The target was a polyketide cyclase from Actinomycetes.

Target sequence: MRFSMSRHISAPAEEVWVLLTDVGRWPEWGPSVTGAELYAPCLMAGSTGRVRTLPGITLPFTVTEFDAGRSWSWAVAGIRATGHAVVPEGEGCRLTFTVPWWAPAYLPVCAAALRRIAKITARPVSPP

Starting minibinder sequence: GITFEFDLPDFGTSTTIHGIDNPEEFDSFVDMARALAESADPDSEAGRLYKEVADAAYDYKQSLNN

A model of the two together, with the target as the first chain:
Amino acid sequence: MRFSMSRHISAPAEEVWVLLTDVGRWPEWGPSVTGAELYAPCLMAGSTGRVRTLPGITLPFTVTEFDAGRSWSWAVAGIRATGHAVVPEGEGCRLTFTVPWWAPAYLPVCAAALRRIAKITARPVSPP
Amino acid sequence: GITFEFDLPDFGTSTTIHGIDNPEEFDSFVDMARALAESADPDSEAGRLYKEVADAAYDYKQSLNN
Repeated sequence: MRFSMSRHISAPAEEVWVLLTDVGRWPEWGPSVTGAELYAPCLMAGSTGRVRTLPGITLPFTVTEFDAGRSWSWAVAGIRATGHAVVPEGEGCRLTFTVPWWAPAYLPVCAAALRRIAKITARPVSPP
Repeated sequence: GITFEFDLPDFGTSTTIHGIDNPEEFDSFVDMARALAESADPDSEAGRLYKEVADAAYDYKQSLNN
């Protein structure tokens, strides 16, 4: 049993994919992430790195699944963590986060992350 | 496996529960979500989210018994 939570994003899937895969940008949308380092040139299956969490704990991670432009999943400290997927939908995309069934406490974190990504990628309504 | 989809309109999201084939896992999830909703600040975003998820899952569980 797994849970997925999804939201329509009014931006192209490619734009959202950059936010999902650029580890330097994870703190912008991941409420539990304060920093990250990747030990590879880019995120791919088997990539390793470290993630800093609240309250400042640093944990190793491994990318366990990776489908370029579509989805990736990871394990943190050897424990299955979240899955992330983006697919085109209308003129934007649908962003989906997936969590294990035994981790319902993570659902608000996923909801906040989805909201933050929607805000980051929102089309500007004011002049540059 | 069995899936259950429901909306979270206050959060602009939809939720899918996948693989509802083990009633013990599902019952455990419903209990955990309700406990989290009861212990959280009901005016907080997390508390409102837990309540909506728990209520939807509980209602689905009840519908299977009818």

All the structures here were computed, and every effect on binding is a prediction drawn from them rather than a measurement.

## Position 13

The first variant put valine in place of the binder's Thr13, on its second strand. It was predicted to perform better against the target than the starting design, so it became the baseline, the best design so far. Both side chains rested against the target's Met5. Valine trades threonine's hydroxyl for a methyl group, which probably suited that greasy neighbor.

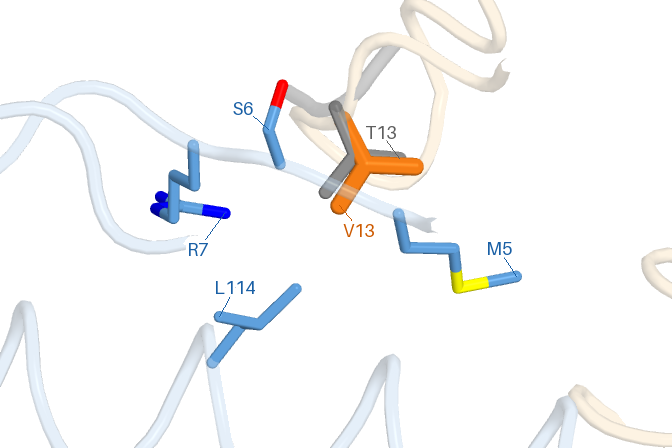
Valine in place of Thr13 near the target's Met5, Ser6, Arg7 and Leu114, with the old side chain gray, the new one orange and target residues blue. In every panel, a dashed line is a polar contact in that particular model; a bond that most other predictions lack is treated as absent in the text.

## Position 28

Next came arginine in place of Ser28, on the binder's first helix. Relative to the baseline, it left the modeled association essentially unchanged and was not kept. Serine and arginine both lay against the target's Trp101, and the extra length and charge brought no new contact.

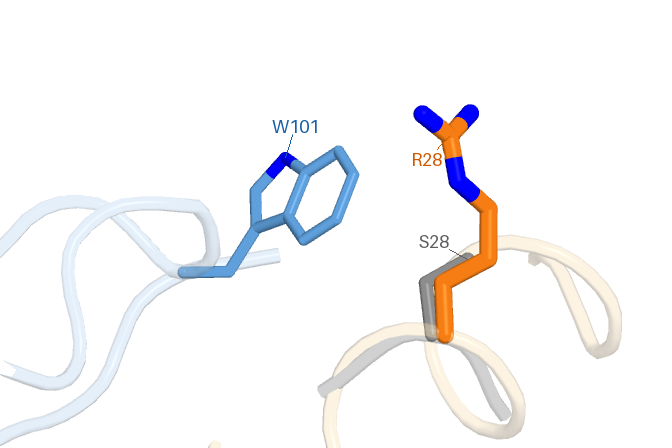
Arginine in place of Ser28, beside the target's Trp101.

## Position 6

On the binder's first strand, we had tyrosine in place of Phe6. Estimated affinity was close to that of the baseline, so phenylalanine stayed. The old ring had packed against the target's Phe3, while the new one only grazed it. Meanwhile, contact with the target's Met5 passed from the binder's Val13 to its Thr15.

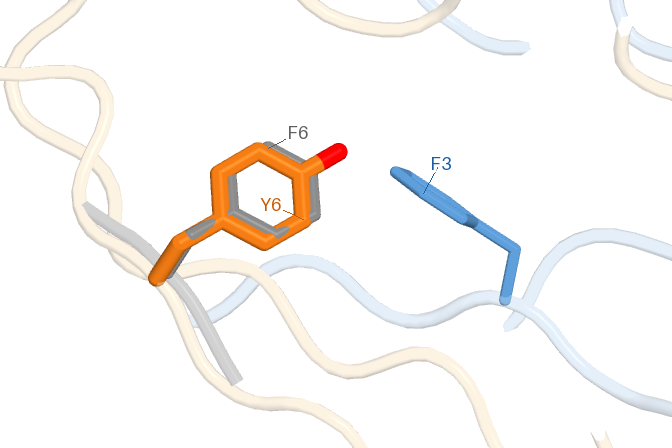
Tyrosine in place of Phe6, with the target's Phe3.

## Positions 25 and 53

This variant combined glycine in place of Glu25, on the binder's first helix, with methionine in place of Val53, on its second. It was predicted to perform worse than the baseline and was dropped. Glutamate had hydrogen-bonded to the backbone of the target's Met1 and packed against Met1 and Trp101, whereas glycine scarcely reached Met1. Methionine touched the target's Leu107, where valine had touched Phe3. With two mutations at once, we could not apportion the loss.

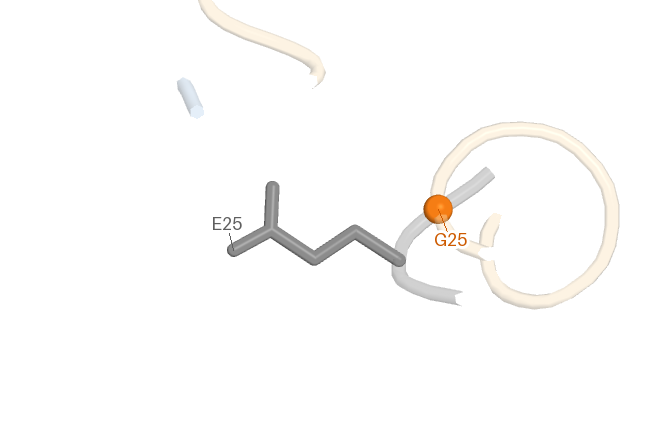
Glycine in place of Glu25, with the old binder laid onto the new pose and no target residue near enough to draw.

## Position 29

Tyrosine in place of Phe29, on the binder's first helix, did not appreciably alter the predicted association, and the baseline stood. Phenylalanine had nestled among the target's Met1, Phe3, Trp101 and Leu107. Tyrosine kept the first three, while the binder's Glu25 lost its hold on Met1. The added hydroxyl seemed tolerated, but bought nothing.

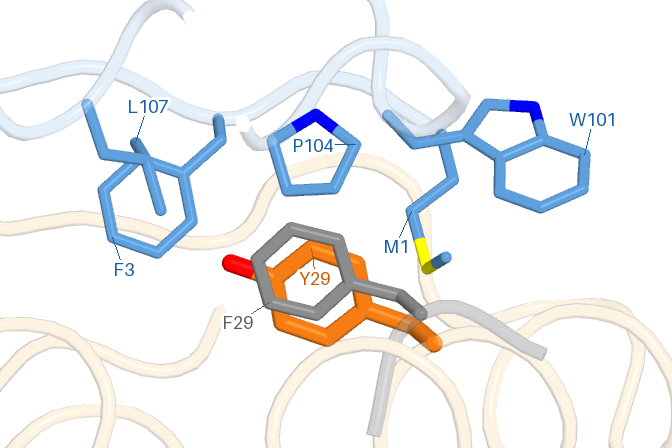
Tyrosine in place of Phe29, among the target's Met1, Phe3, Trp101, Pro104 and Leu107.

## Position 53

With alanine in place of the binder's Val53, estimated affinity fell below the baseline's, so valine stayed. Valine had packed against the target's Phe3, while alanine merely brushed Leu107. The binder's Phe6 and Thr15 also lost touch with Phe3, suggesting that valine's branches helped hold this hydrophobic cluster together.

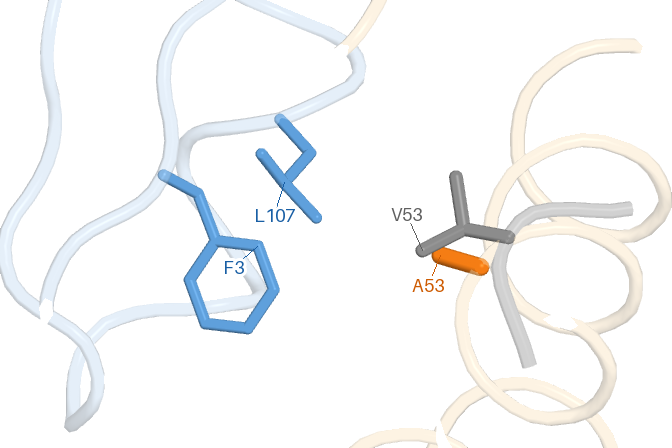
Alanine in place of Val53, with the target's Phe3 and Leu107.

## Position 26

The variant with alanine in place of Phe26, on the binder's first helix, was predicted to perform far worse than the baseline and was discarded. Phenylalanine had covered the target's Met1. With alanine, no reliable bound arrangement emerged, so we could only infer that the ring mattered for that contact, for the binder's fold, or for both.

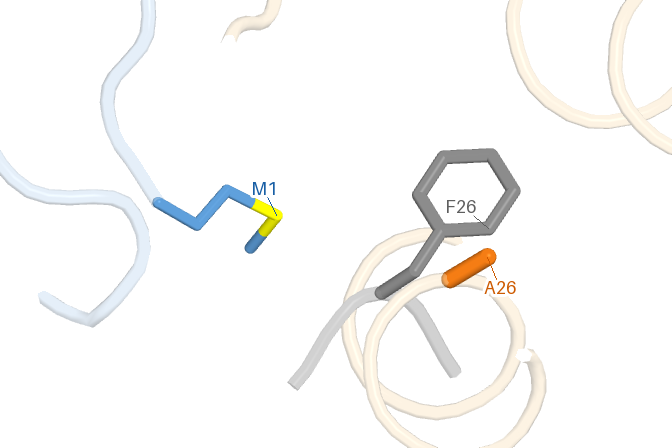
Alanine in place of Phe26, with the target's Met1.

## Positions 15 and 16

The binder's second strand then took aspartate in place of Thr15 and proline in place of Thr16. Together they greatly weakened the predicted association, and neither was kept. Thr15 had packed against the target's Phe3, and Thr16 had paired backbone to backbone with its Ser4. The variant could not be placed on the target with any confidence. Aspartate brings charge to an oily surface, and proline lacks the amide hydrogen used in strand pairing, so either could have been responsible.

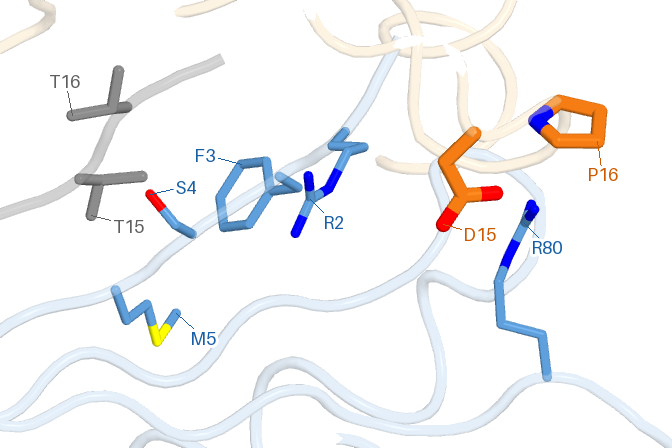
Aspartate and proline in place of Thr15 and Thr16, laid onto the earlier pose beside the target's Arg2, Phe3, Ser4, Met5 and Arg80.

## Position 15

Valine in place of the binder's Thr15 gave a higher estimated affinity than the baseline and was carried forward. Threonine had leaned on the target's Phe3, and valine leaned on Met5 instead. The binder's His18 picked up contact with Phe3, while its Phe6 and Ile17 lost theirs. A nonpolar, strand-friendly side chain plausibly fitted this face better, as at position 13.

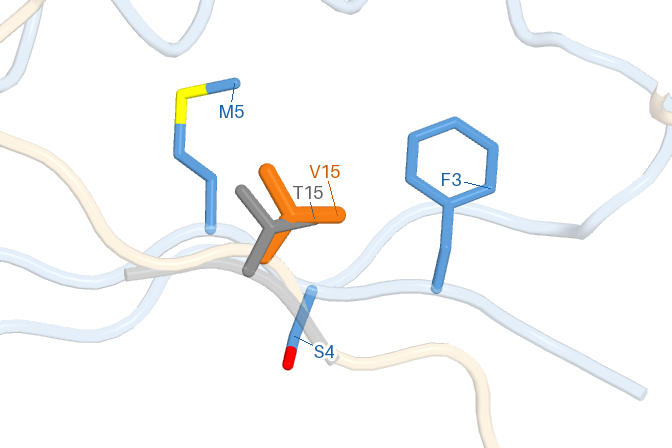
Valine in place of Thr15, opposite the target's Phe3, Ser4 and Met5.

## Leucine at position 25

With leucine in place of the binder's Glu25, the design was predicted to perform worse than the baseline, and glutamate stayed. Both packed against the target's Met1 and Trp101, so the contacts did not explain the drop. Leucine may have missed glutamate's capacity for hydrogen bonding.

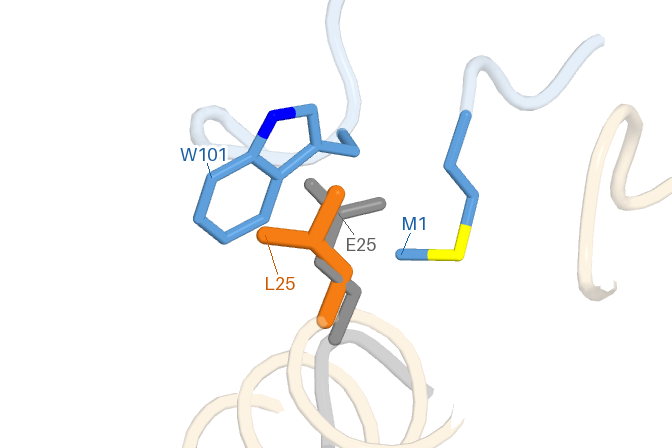
Leucine in place of Glu25, with the target's Met1 and Trp101.

## Aspartate at position 25

Aspartate in place of the binder's Glu25 weakened the modeled association relative to the baseline and was set aside. It kept the charge and the contact with the target's Trp101, but no longer reached Met1, which the binder's Phe29 also lost. Taken with leucine, this suggested that the position needed both length and a polar tip.

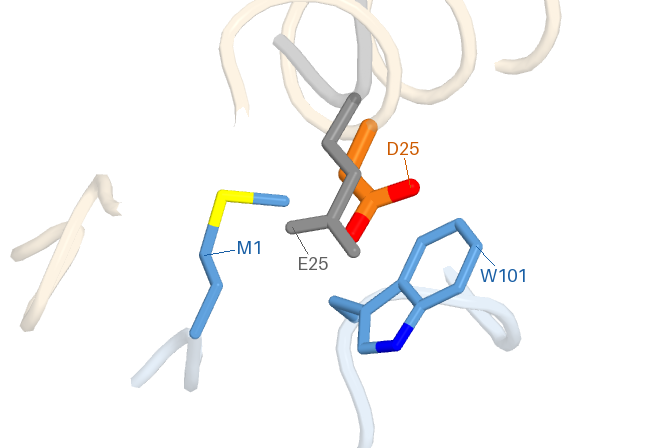
Aspartate in place of Glu25, with the target's Met1 and Trp101.

## Positions 14 and 33

Here we had threonine in place of Ser14, on the binder's second strand, and valine in place of Ala33, on its first helix. Estimated affinity exceeded the baseline's, and both mutations were kept. Threonine preserved serine's backbone hydrogen bond with the target's Ser6. Valine lightly touched the target's Pro104 and Leu107, where alanine had made no lasting contact. Threonine's liking for strands or valine's extra bulk might have helped, but neither was tested alone.

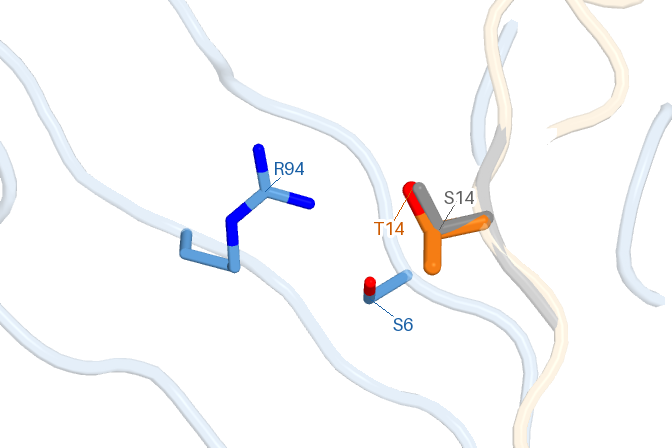
Threonine in place of Ser14, with the target's Ser6 and Arg94.

## Position 17

Leucine in place of Ile17, on the binder's second strand, was predicted to perform better than the baseline and joined the design. Both isomers packed against the target's Met1, so the contacts offered no explanation. Perhaps branching farther from the backbone gave a more comfortable fit.

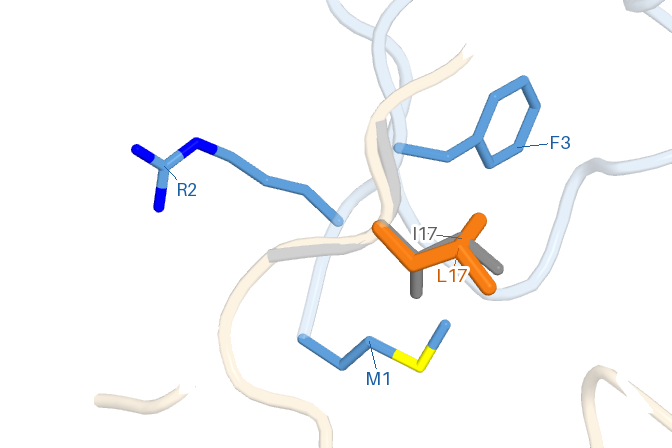
Leucine in place of Ile17, near the target's Met1, Arg2 and Phe3.

## Positions 25 and 26

Tyrosine in place of both Glu25 and Phe26 on the binder weakened the predicted association, and the baseline stood. Tyr25 still packed against the target's Met1 and Trp101, but lacked the hydrogen bonds glutamate had made to each. Tyr26 kept phenylalanine's contact with Met1, though the binder's Leu17 lost its own. The missing hydrogen bonds were a plausible cause, but the mutations were not separated.

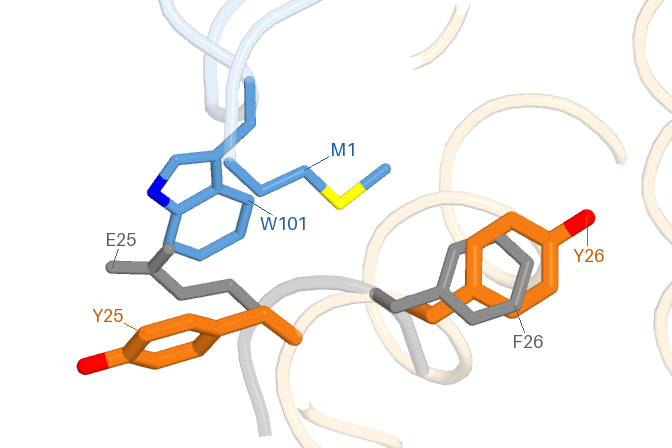
Tyrosines in place of Glu25 and Phe26, with the target's Met1 and Trp101.

## Position 32

With leucine in place of Met32, on the binder's first helix, estimated affinity stayed close to the baseline's, and methionine was retained. Either side chain lay across the target's Trp101, Trp102 and Pro104. That broad surface apparently accepted both hydrophobic shapes.

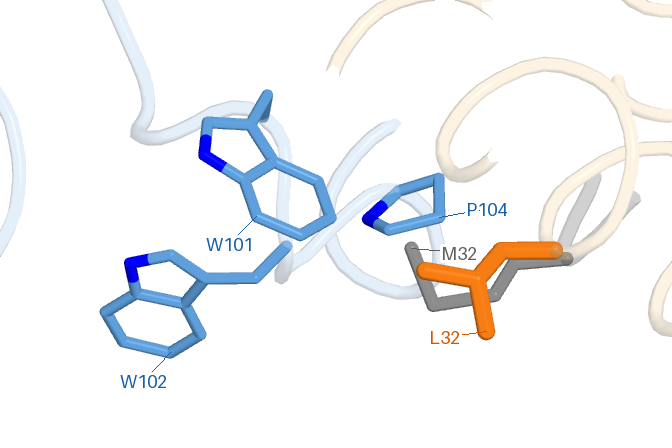
Leucine in place of Met32, against the target's Trp101, Trp102 and Pro104.

## Positions 26 and 29

This variant carried histidine in place of the binder's Phe26 and leucine in place of its Phe29. It was predicted to perform far worse than the baseline and was dropped. Histidine did not maintain phenylalanine's contact with the target's Met1. Leucine kept only the target's Phe3, giving up Met1, Trp101 and Pro104. The binder's Glu25 also lost its hydrogen bond to Met1. The two large rings seemed to anchor this region, though their separate shares were unclear.

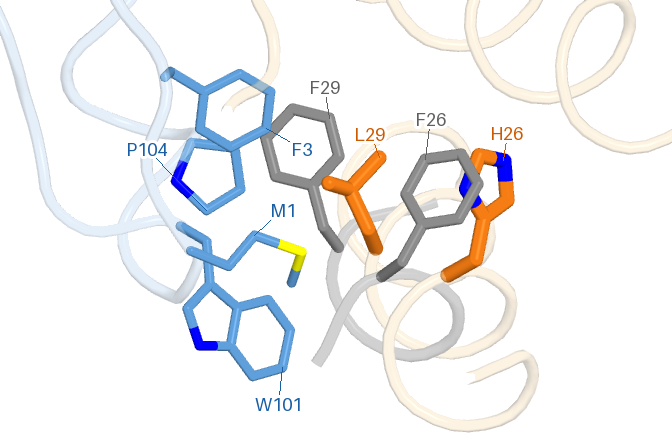
Histidine in place of Phe26 and leucine in place of Phe29, with the target's Met1, Phe3, Trp101 and Pro104.

## Back to position 53

Leucine in place of the binder's Val53 sharply weakened the modeled association, so valine remained. Valine had packed against the target's Leu107 in this baseline, yet the larger leucine hardly met it. Farther away, the binder's Leu17 and Glu25 lost their packing and hydrogen bond, respectively, with the target's Met1. Since alanine had also fared worse, valine's size and shape probably mattered more than greasiness alone.

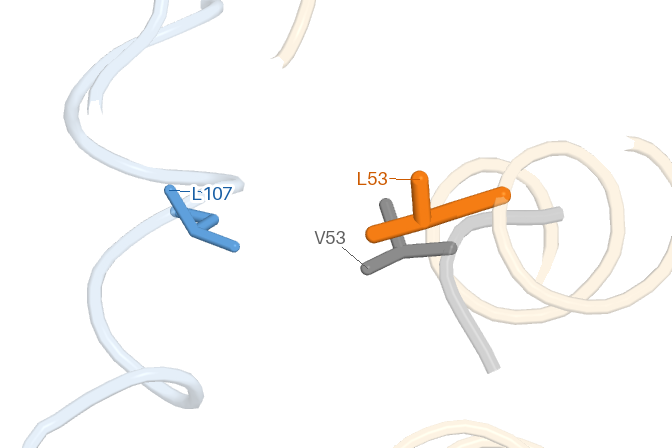
Leucine in place of Val53, with the target's Leu107.

## Back to position 28

Arginine in place of the binder's Ser28 was tried on the updated baseline. Estimated affinity was again about the same, and serine stayed. As before, both touched the target's Trp101, and arginine added no new partner.

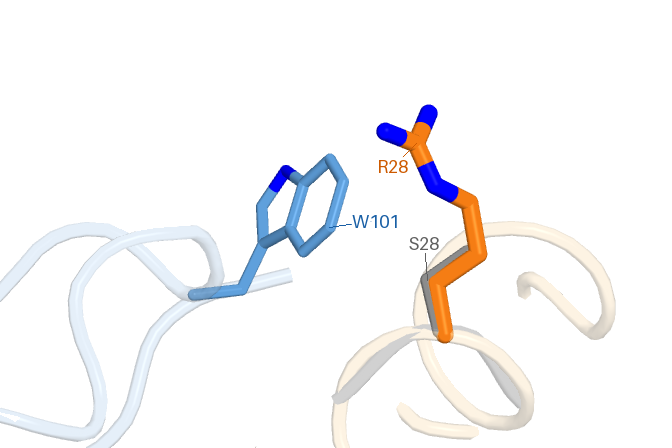
Arginine in place of Ser28, next to the target's Trp101.

## What the target wanted

The best design overall carried Val13, Thr14, Val15, Leu17 and Val33. It was predicted to bind far better than the start, with a confidently modeled interface.

Final sequence: GITFEFDLPDFGVTVTLHGIDNPEEFDSFVDMVRALAESADPDSEAGRLYKEVADAAYDYKQSLNN

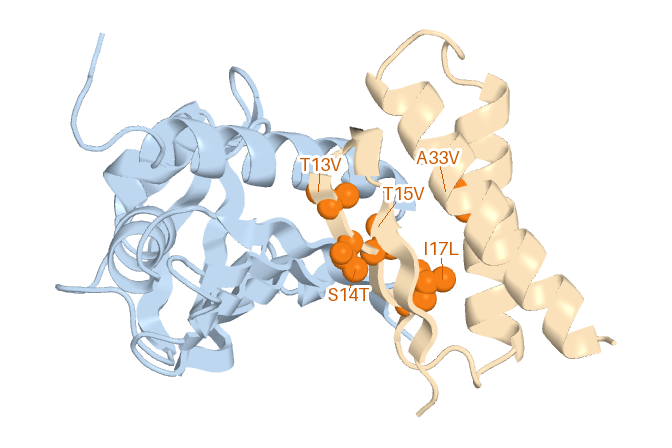
The final complex, with the target pale blue, the binder pale orange and side chains that differ from the start as orange spheres.

The predictions favored a binder strand whose residues 14, 16 and 18 paired with the backbone of the target's Ser6, Ser4 and Arg2. Between them, they favored nonpolar side chains: valines at 13 and 15 against the target's Met5, and leucine at 17 against its Met1.

On the binder's first helix, they favored glutamate at 25, hydrogen-bonding to the target's Met1 and Trp101, and large aromatic rings at 26 and 29. Methionine or leucine served at 32, and serine or arginine at 28. On the second helix, valine was preferred at 53, beside the target's Leu107. The binder's Leu36, Ala46, Leu49 and Tyr50 covered the target's helical surface from Pro104 to Pro108, and its Glu45 formed a salt bridge with the target's Arg115, though none of these was varied.

The predictions argued against replacing the binder's Glu25, shrinking its Phe26, swapping Val53 for alanine or leucine, introducing His26 with Leu29, or putting aspartate and proline together into the pairing strand.